# Mutating a minibinder against a PAC domain-containing protein

The target, a PAC domain-containing protein from Pseudomonadota: MAERIRTHDWSDTPLGPIEGWPQSLKTVVGMMVAAPNPMVLLWGQAGTLIYNDGYARFAGRRHPELLGMGAREGWPEIADFNDTNIRRALAGEAWSLKDQELTLDRRGSPEPTWLDLDYVPVGDESGRPAGLIVFVTETTDRVQAERRVREEAERQRQML

The starting binder, 63 residues long: MTLEEIRSELFESHLGKMMIFAHLYELAKDPEIRDEIYEAKDAVRDVFNKLVKIIRKLEEEEQ

Predicted complex (target, then binder):
Amino acid sequence: MAERIRTHDWSDTPLGPIEGWPQSLKTVVGMMVAAPNPMVLLWGQAGTLIYNDGYARFAGRRHPELLGMGAREGWPEIADFNDTNIRRALAGEAWSLKDQELTLDRRGSPEPTWLDLDYVPVGDESGRPAGLIVFVTETTDRVQAERRVREEAERQRQML
Amino acid sequence: MTLEEIRSELFESHLGKMMIFAHLYELAKDPEIRDEIYEAKDAVRDVFNKLVKIIRKLEEEEQ
Repeated sequence: MAERIRTHDWSDTPLGPIEGWPQSLKTVVGMMVAAPNPMVLLWGQAGTLIYNDGYARFAGRRHPELLGMGAREGWPEIADFNDTNIRRALAGEAWSLKDQELTLDRRGSPEPTWLDLDYVPVGDESGRPAGLIVFVTETTDRVQAERRVREEAERQRQML
Repeated sequence: MTLEEIRSELFESHLGKMMIFAHLYELAKDPEIRDEIYEAKDAVRDVFNKLVKIIRKLEEEEQ
């Protein structure tokens, strides 16, 4: 992702060309690209999307088109959810969700996913909240495995 | 330090801690250690949110 971010045409995004990016944004992007887990940055009111290799794999067929989109355009199926997330982060709030269910279209059709999500506000050069970084861990397989066990136990109780 | 400098330090230090938790989580294989990492993340987040509220109140007093 580092090379792709560097060569992407940002002139039509709210960020503008990389040469004009504040150092705070460049620093956060550098940290995110080096991170071991899937991460995405939603910058500014539009939630302009920048992400690392882990998130690119998570996004499936939505990558590479997601890069530089506003959050509403990039993930239209969860646009209201992300509008709320952006508003909270721009107010300086941090929060986490465990096993959050989201229906995403990343393989050509809607599919349910379960995620651990950490929402971290990111400041501009003055220290005011200007964006949101999201740490993403997919928990779909564990959640679905636990659901199957619970459903089997319920069937056994009803058979007695 | 000004309130602006304190707020900037708070945001930078919090992101740094979240990055530490991400790296530790990738190294941890034991589910109990992973749960301890989650508990530490929750505590750090709660402190961060309290400090943001304190800073906001102090900014209101300056006005």

The site spans target strands bearing D118, V120 and F135, a helix bearing M31, and loops around P36, A94 and G127. The binder meets it with two helices. Mutations are always in the binder, and their contact partners are in the target. All structures and outcomes here are computed predictions, untested by experiment.

## K41Y+R56W

On helix 2, K41 forms a salt bridge with D118, and R56 hydrogen-bonds to A91's backbone. The mutant's predicted affinity drops sharply. No reliable pose emerges, but replacing both polar anchors with bulky aromatics is a plausible cause.

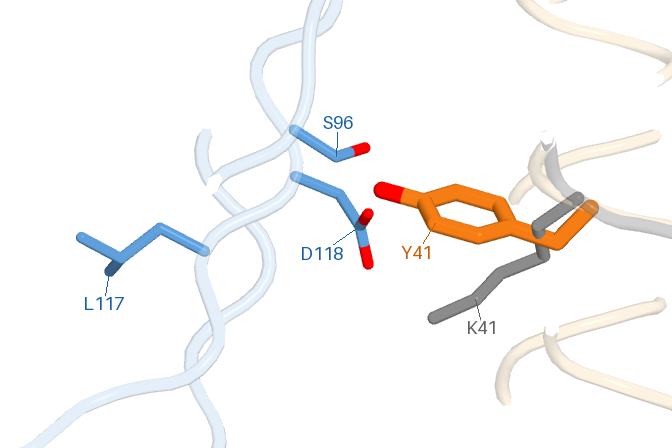
K41Y overlaid on the earlier pose near S96, L117 and D118, with the old side chain gray, the new orange and target residues blue. These views use one predicted model apiece and draw its polar contacts as dashes; the text goes by what most predictions agree on, which may be fewer bonds.

## M18F+K41F

M18, on helix 1, rests against D118, V120 and F135, while K41 pairs with D118. Introducing these mutations is predicted to lower binding greatly. Placement is again uncertain, though phenylalanine cannot replace lysine's charge.

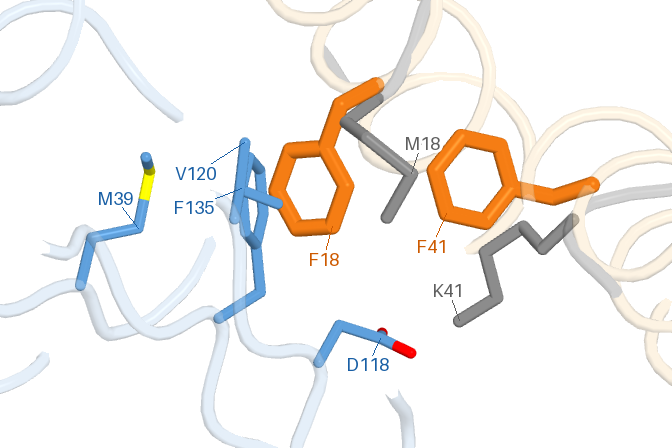
M18F+K41F overlaid on the earlier pose near target M39, D118, V120 and F135.

## E4D+N49H

E4, early in helix 1, grazes S126, and N49, on helix 2, hydrogen-bonds to A94's backbone. Against the working design, modelled binding is far weaker. D4 stays peripheral, H49 only brushes A94, and binder R7 releases G127. The lost backbone bonds may explain the decline.

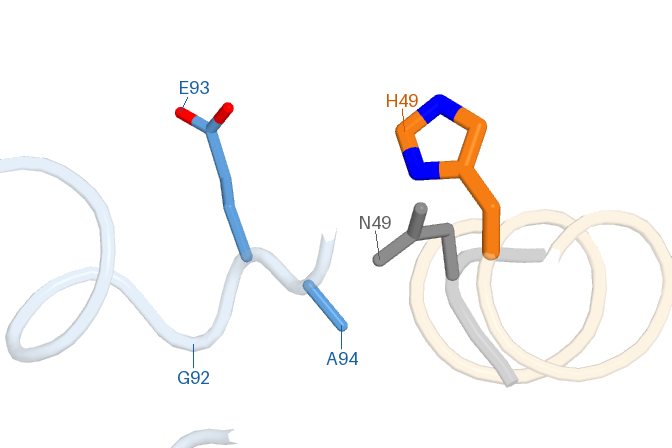
N49H beside G92, E93 and A94.

## S8G+R45K

S8, on helix 1, skims G127. R45, on helix 2, lies against A94 and W95 and hydrogen-bonds to S96. The predicted association is weaker than in the working design. K45 keeps the S96 bond and gains a D118 salt bridge, but leaves A94 and W95. That lost packing may matter, as may glycine's tendency to loosen helices.

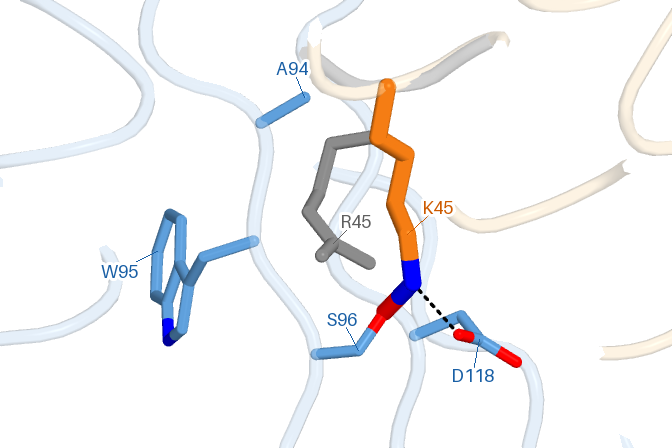
R45K among A94, W95, S96 and D118.

## K41H+F48M

K41 holds the D118 salt bridge, and F48, also on helix 2, sits against A94 and P121. The modelled interface binds much worse. H41 offers D118 only a hydrogen bond, M48 loses P121, and binder R7 leaves G127. Mostly neutral histidine is probably a poor substitute for lysine here.

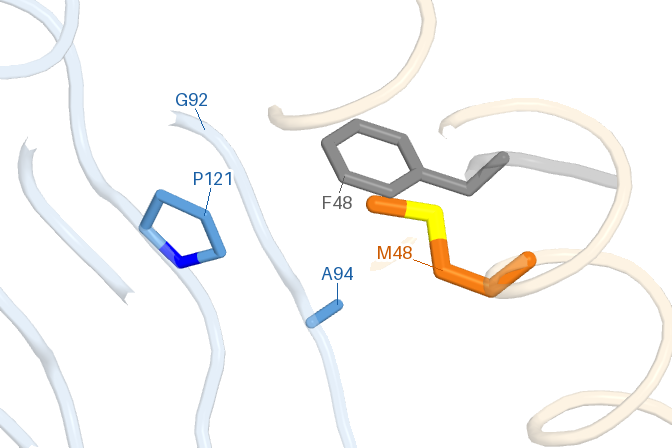
F48M near G92, A94 and P121.

## M19R+A22T

On helix 1, M19 nestles among target M31, A35, M39 and F135, and A22 touches F135. The mutant is expected to attach far less firmly. Its pose is unresolved, but burying arginine's charge in this greasy patch would likely be costly.

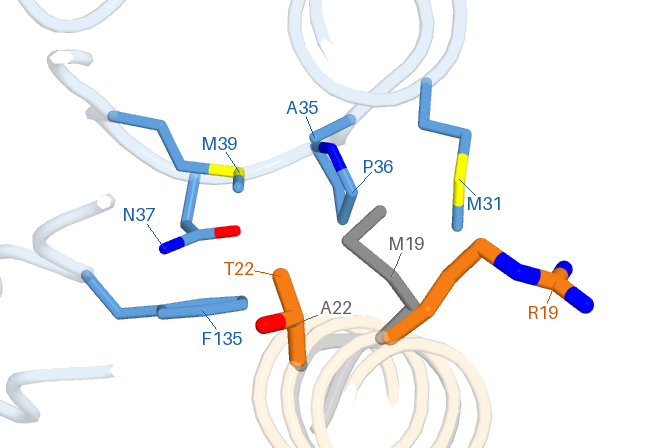
M19R+A22T overlaid on the earlier pose near target M31, A35, P36, N37, M39 and F135.

## F11W+E26A

On helix 1, F11 contacts G123 and P129, and E26 contacts target P36. Predicted affinity falls steeply. A26 retains P36 and W11 adds G92, P121 and V122, yet binder R7 loses its G127 hydrogen bond. The larger ring may disturb the neighboring loop's fit.

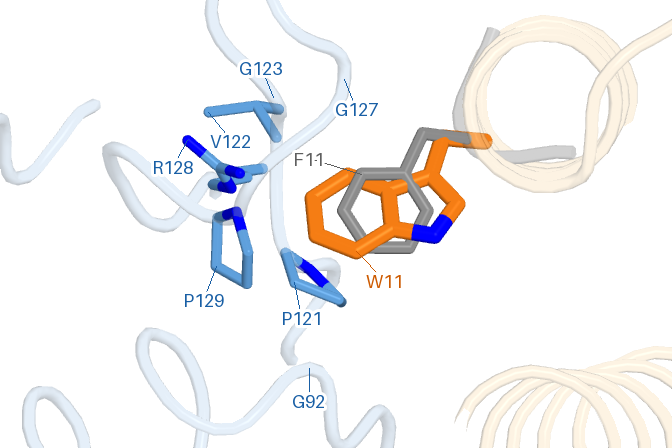
F11W near P121, V122, G123 and P129.

## F11L+V52L

F11 lies against G123 and P129, while V52, on helix 2, just reaches G92. These mutations are predicted to reduce binding substantially. The pose shifts: L11 moves to V120 and P121, L52 meets A94, and binder R7 leaves G127. Losing hold of the G127–P129 loop may be responsible.

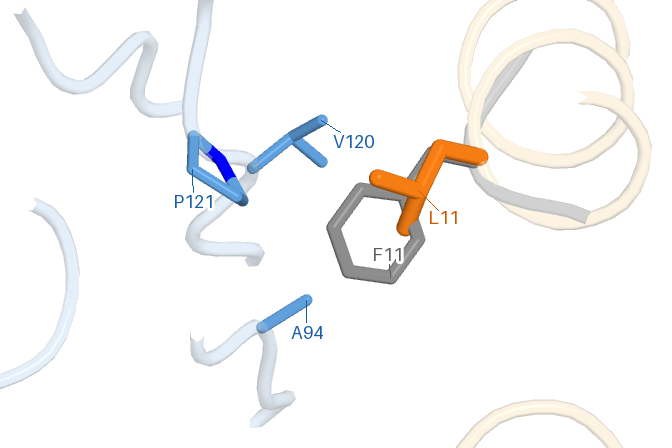
F11L near A94, V120 and P121, with the old binder overlaid on the new pose.

## E4S+R45K

E4 grazes S126, and R45 engages A94, W95 and S96. Compared with the working design, computed binding is weaker. S4 gains a hydrogen bond to S126's backbone, while K45 keeps the packing but loses S96. Both lysine mutants preserve only part of arginine's role, suggesting that its broad, branched tip helps it do both jobs.

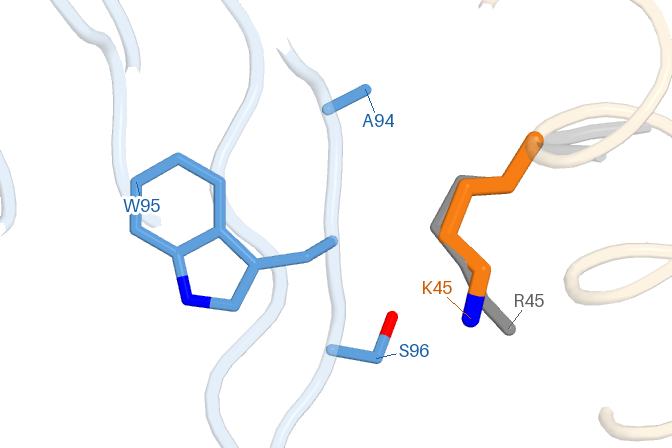
R45K beside A94, W95 and S96.

## R7K+A22M

R7, on helix 1, touches G127 and hydrogen-bonds to its backbone, despite the like charge of nearby R128. A22 touches F135. The modelled hold is much weaker than the working design's. K7 loses the hydrogen bond, and M22 spreads onto target N37 and M39. The missing bond or crowding at position 22 could be responsible.

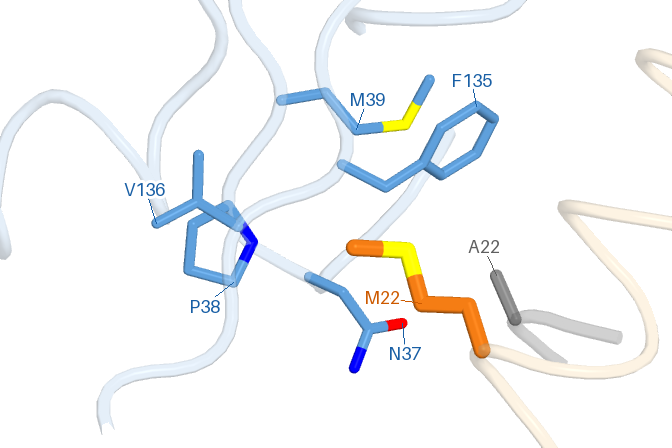
A22M near target N37, P38, M39, F135 and V136.

## F11M+H23Q

F11 contacts G123 and P129, and H23, further along helix 1, contacts target P36. The interface is predicted to bind better, and this becomes the working design.

M11 settles against P121, V122 and P129, while Q23 only brushes target N37. Binder R7 gains a backbone hydrogen bond to S126, and binder S8 bonds to S126 and G127, although target A35 and P36 lose contacts. Flexible, unbranched methionine may let helix 1 seat against the loop better than the rings or leucine do, but Q23's contribution cannot be separated.

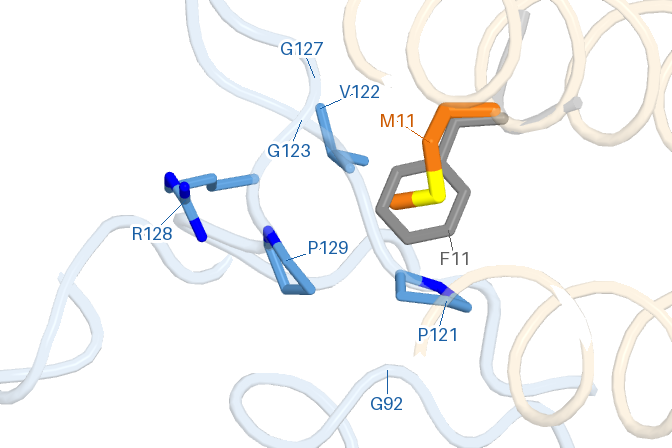
F11M near P121, V122, G123 and P129.

## R45T+N49K

R45 engages A94, W95 and S96, and N49 bonds to A94's backbone. The mutant is expected to attach much less firmly. T45 retains only A94, K49 merely skims A94 and W95, and binder S8 loses its loop bonds. Threonine seems too short, and lysine poorly shaped to replace the amide.

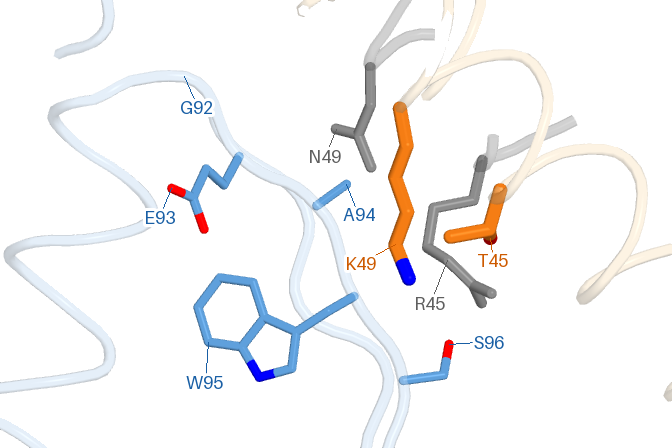
R45T+N49K beside G92, E93, A94, W95 and S96.

## Y38F+N49S

Y38, on helix 2, hydrogen-bonds to D116, and N49 to A94. Predicted affinity decreases. Lacking the hydroxyl, F38 contacts K98 instead, while the short S49 hardly reaches A94. Binder R7 and S8 also lose their new bonds, so the cost is probably shared.

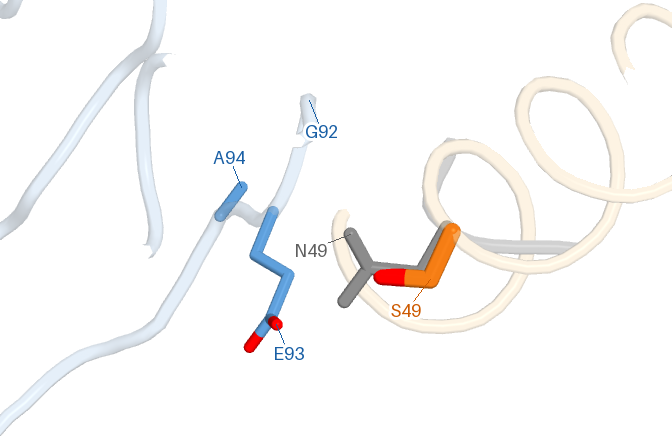
N49S beside G92, E93 and A94.

## E4N+M11I

In the working design, E4 rests against S126, and M11 against P121, V122 and P129. Introducing this pair lowers predicted binding. N4 only grazes the loop, I11 loses P121, and binder R7 and S8 lose their S126 bonds. Branched isoleucine may lack methionine's reach and adaptability.

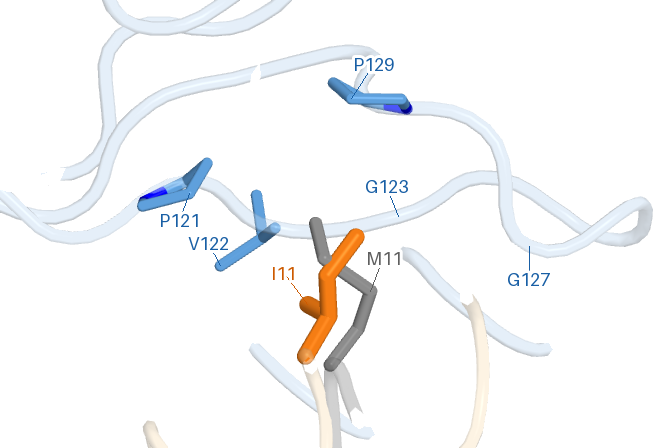
M11I near P121, V122, G123, G127 and P129.

## H14W+M18F

H14, on helix 1, lightly touches A94 and V120, while M18 contacts D118, V120 and F135. Modelled binding is weaker than the working design's. W14 finds no lasting partner and F18 loses D118. Binder L15 also leaves V120, and Y38 loses its D116 bond, suggesting that the added bulk unsettles neighbors.

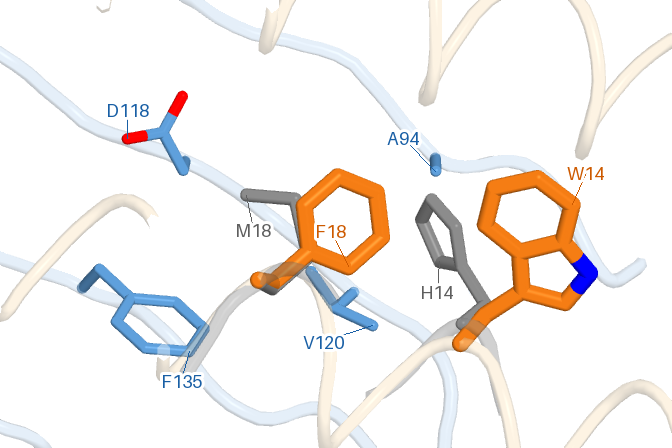
H14W+M18F near A94, D118, V120 and F135.

## E4G+L15K

E4 contacts S126, and L15, on helix 1, nestles among target M31, V120, I133 and F135. The predicted association is far weaker than in the working design. G4 skims the loop, where binder R7 and S8 lose hydrogen bonds. K15 leaves the strands for target V28 and M31, probably because its charge is unwelcome in the hydrophobic patch.

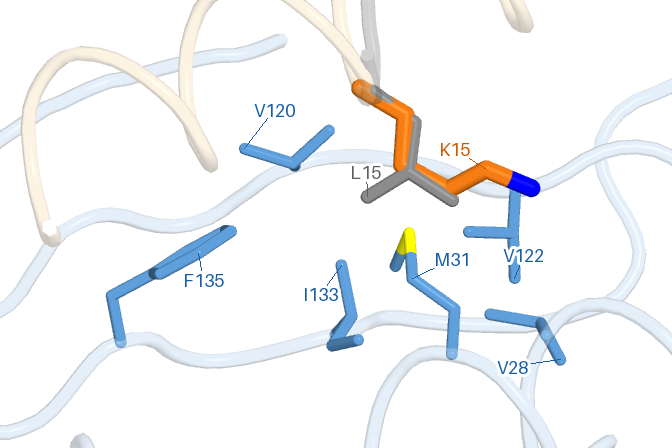
L15K near target V28, M31, V120, V122, I133 and F135.

## P31D+V52F

On helix 2, binder P31 has no persistent target contact, and V52 just reaches G92. The computed interface binds better, so both mutations are kept.

F52 lies against G92 and P129, apparently bridging loops that valine and leucine do not. Binder H14 and Y38 gain packing, though S8 loses its S126 bond. D31 stays out of contact, but could contribute through the binder's fold.

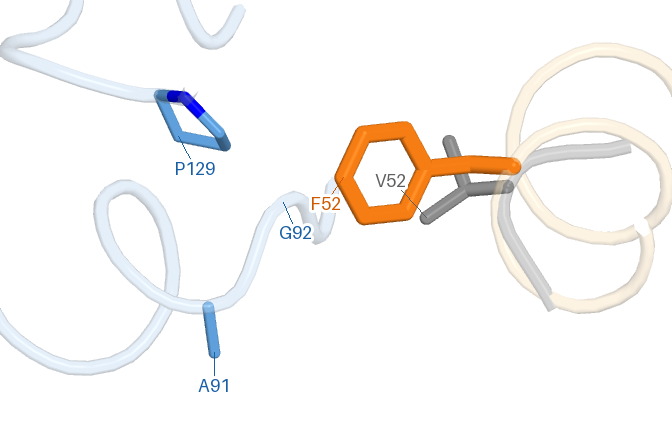
V52F beside A91, G92 and P129.

## The resulting design

The best design carries F11M+H23Q+P31D+V52F. It is predicted to bind far better than the start, with a confidently modelled interface.

Its sequence: MTLEEIRSELMESHLGKMMIFAQLYELAKDDEIRDEIYEAKDAVRDVFNKLFKIIRKLEEEEQ

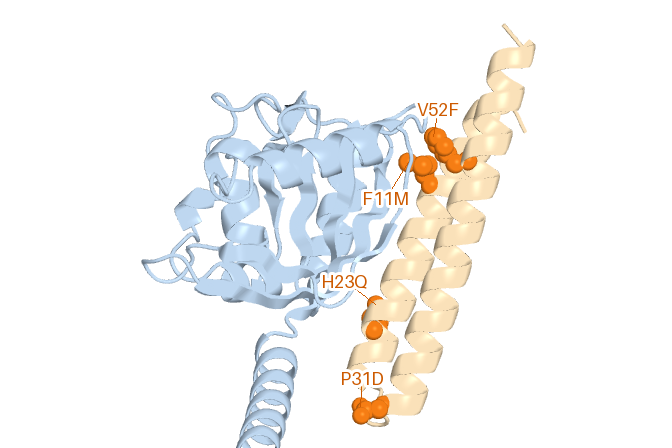
The final complex, with the target pale blue, the binder pale orange and side chains changed from the start as orange spheres.

## What this target wants

Every mutant changes a pair of residues, so single-position preferences are inferences. On helix 1, the predictions favor hydrophobic L15, M18 and M19 and a small A22 over the target patch around M31, V120 and F135. They favor flexible methionine at 11, with R7 bonding to the backbone of S126 and G127.

On helix 2, they favor precise polar partners: Y38 for D116, positively charged K41 for D118, R45 for S96, N49 for A94's backbone and R56 for A91's. Aromatic F48 covers A94 and P121, and F52 spans G92 and P129.

The predictions argue against charges at 15 or 19, larger or branched side chains at 11, added bulk at 14, 18 or 22, and swaps that give up those polar anchors, even when new contacts appear elsewhere.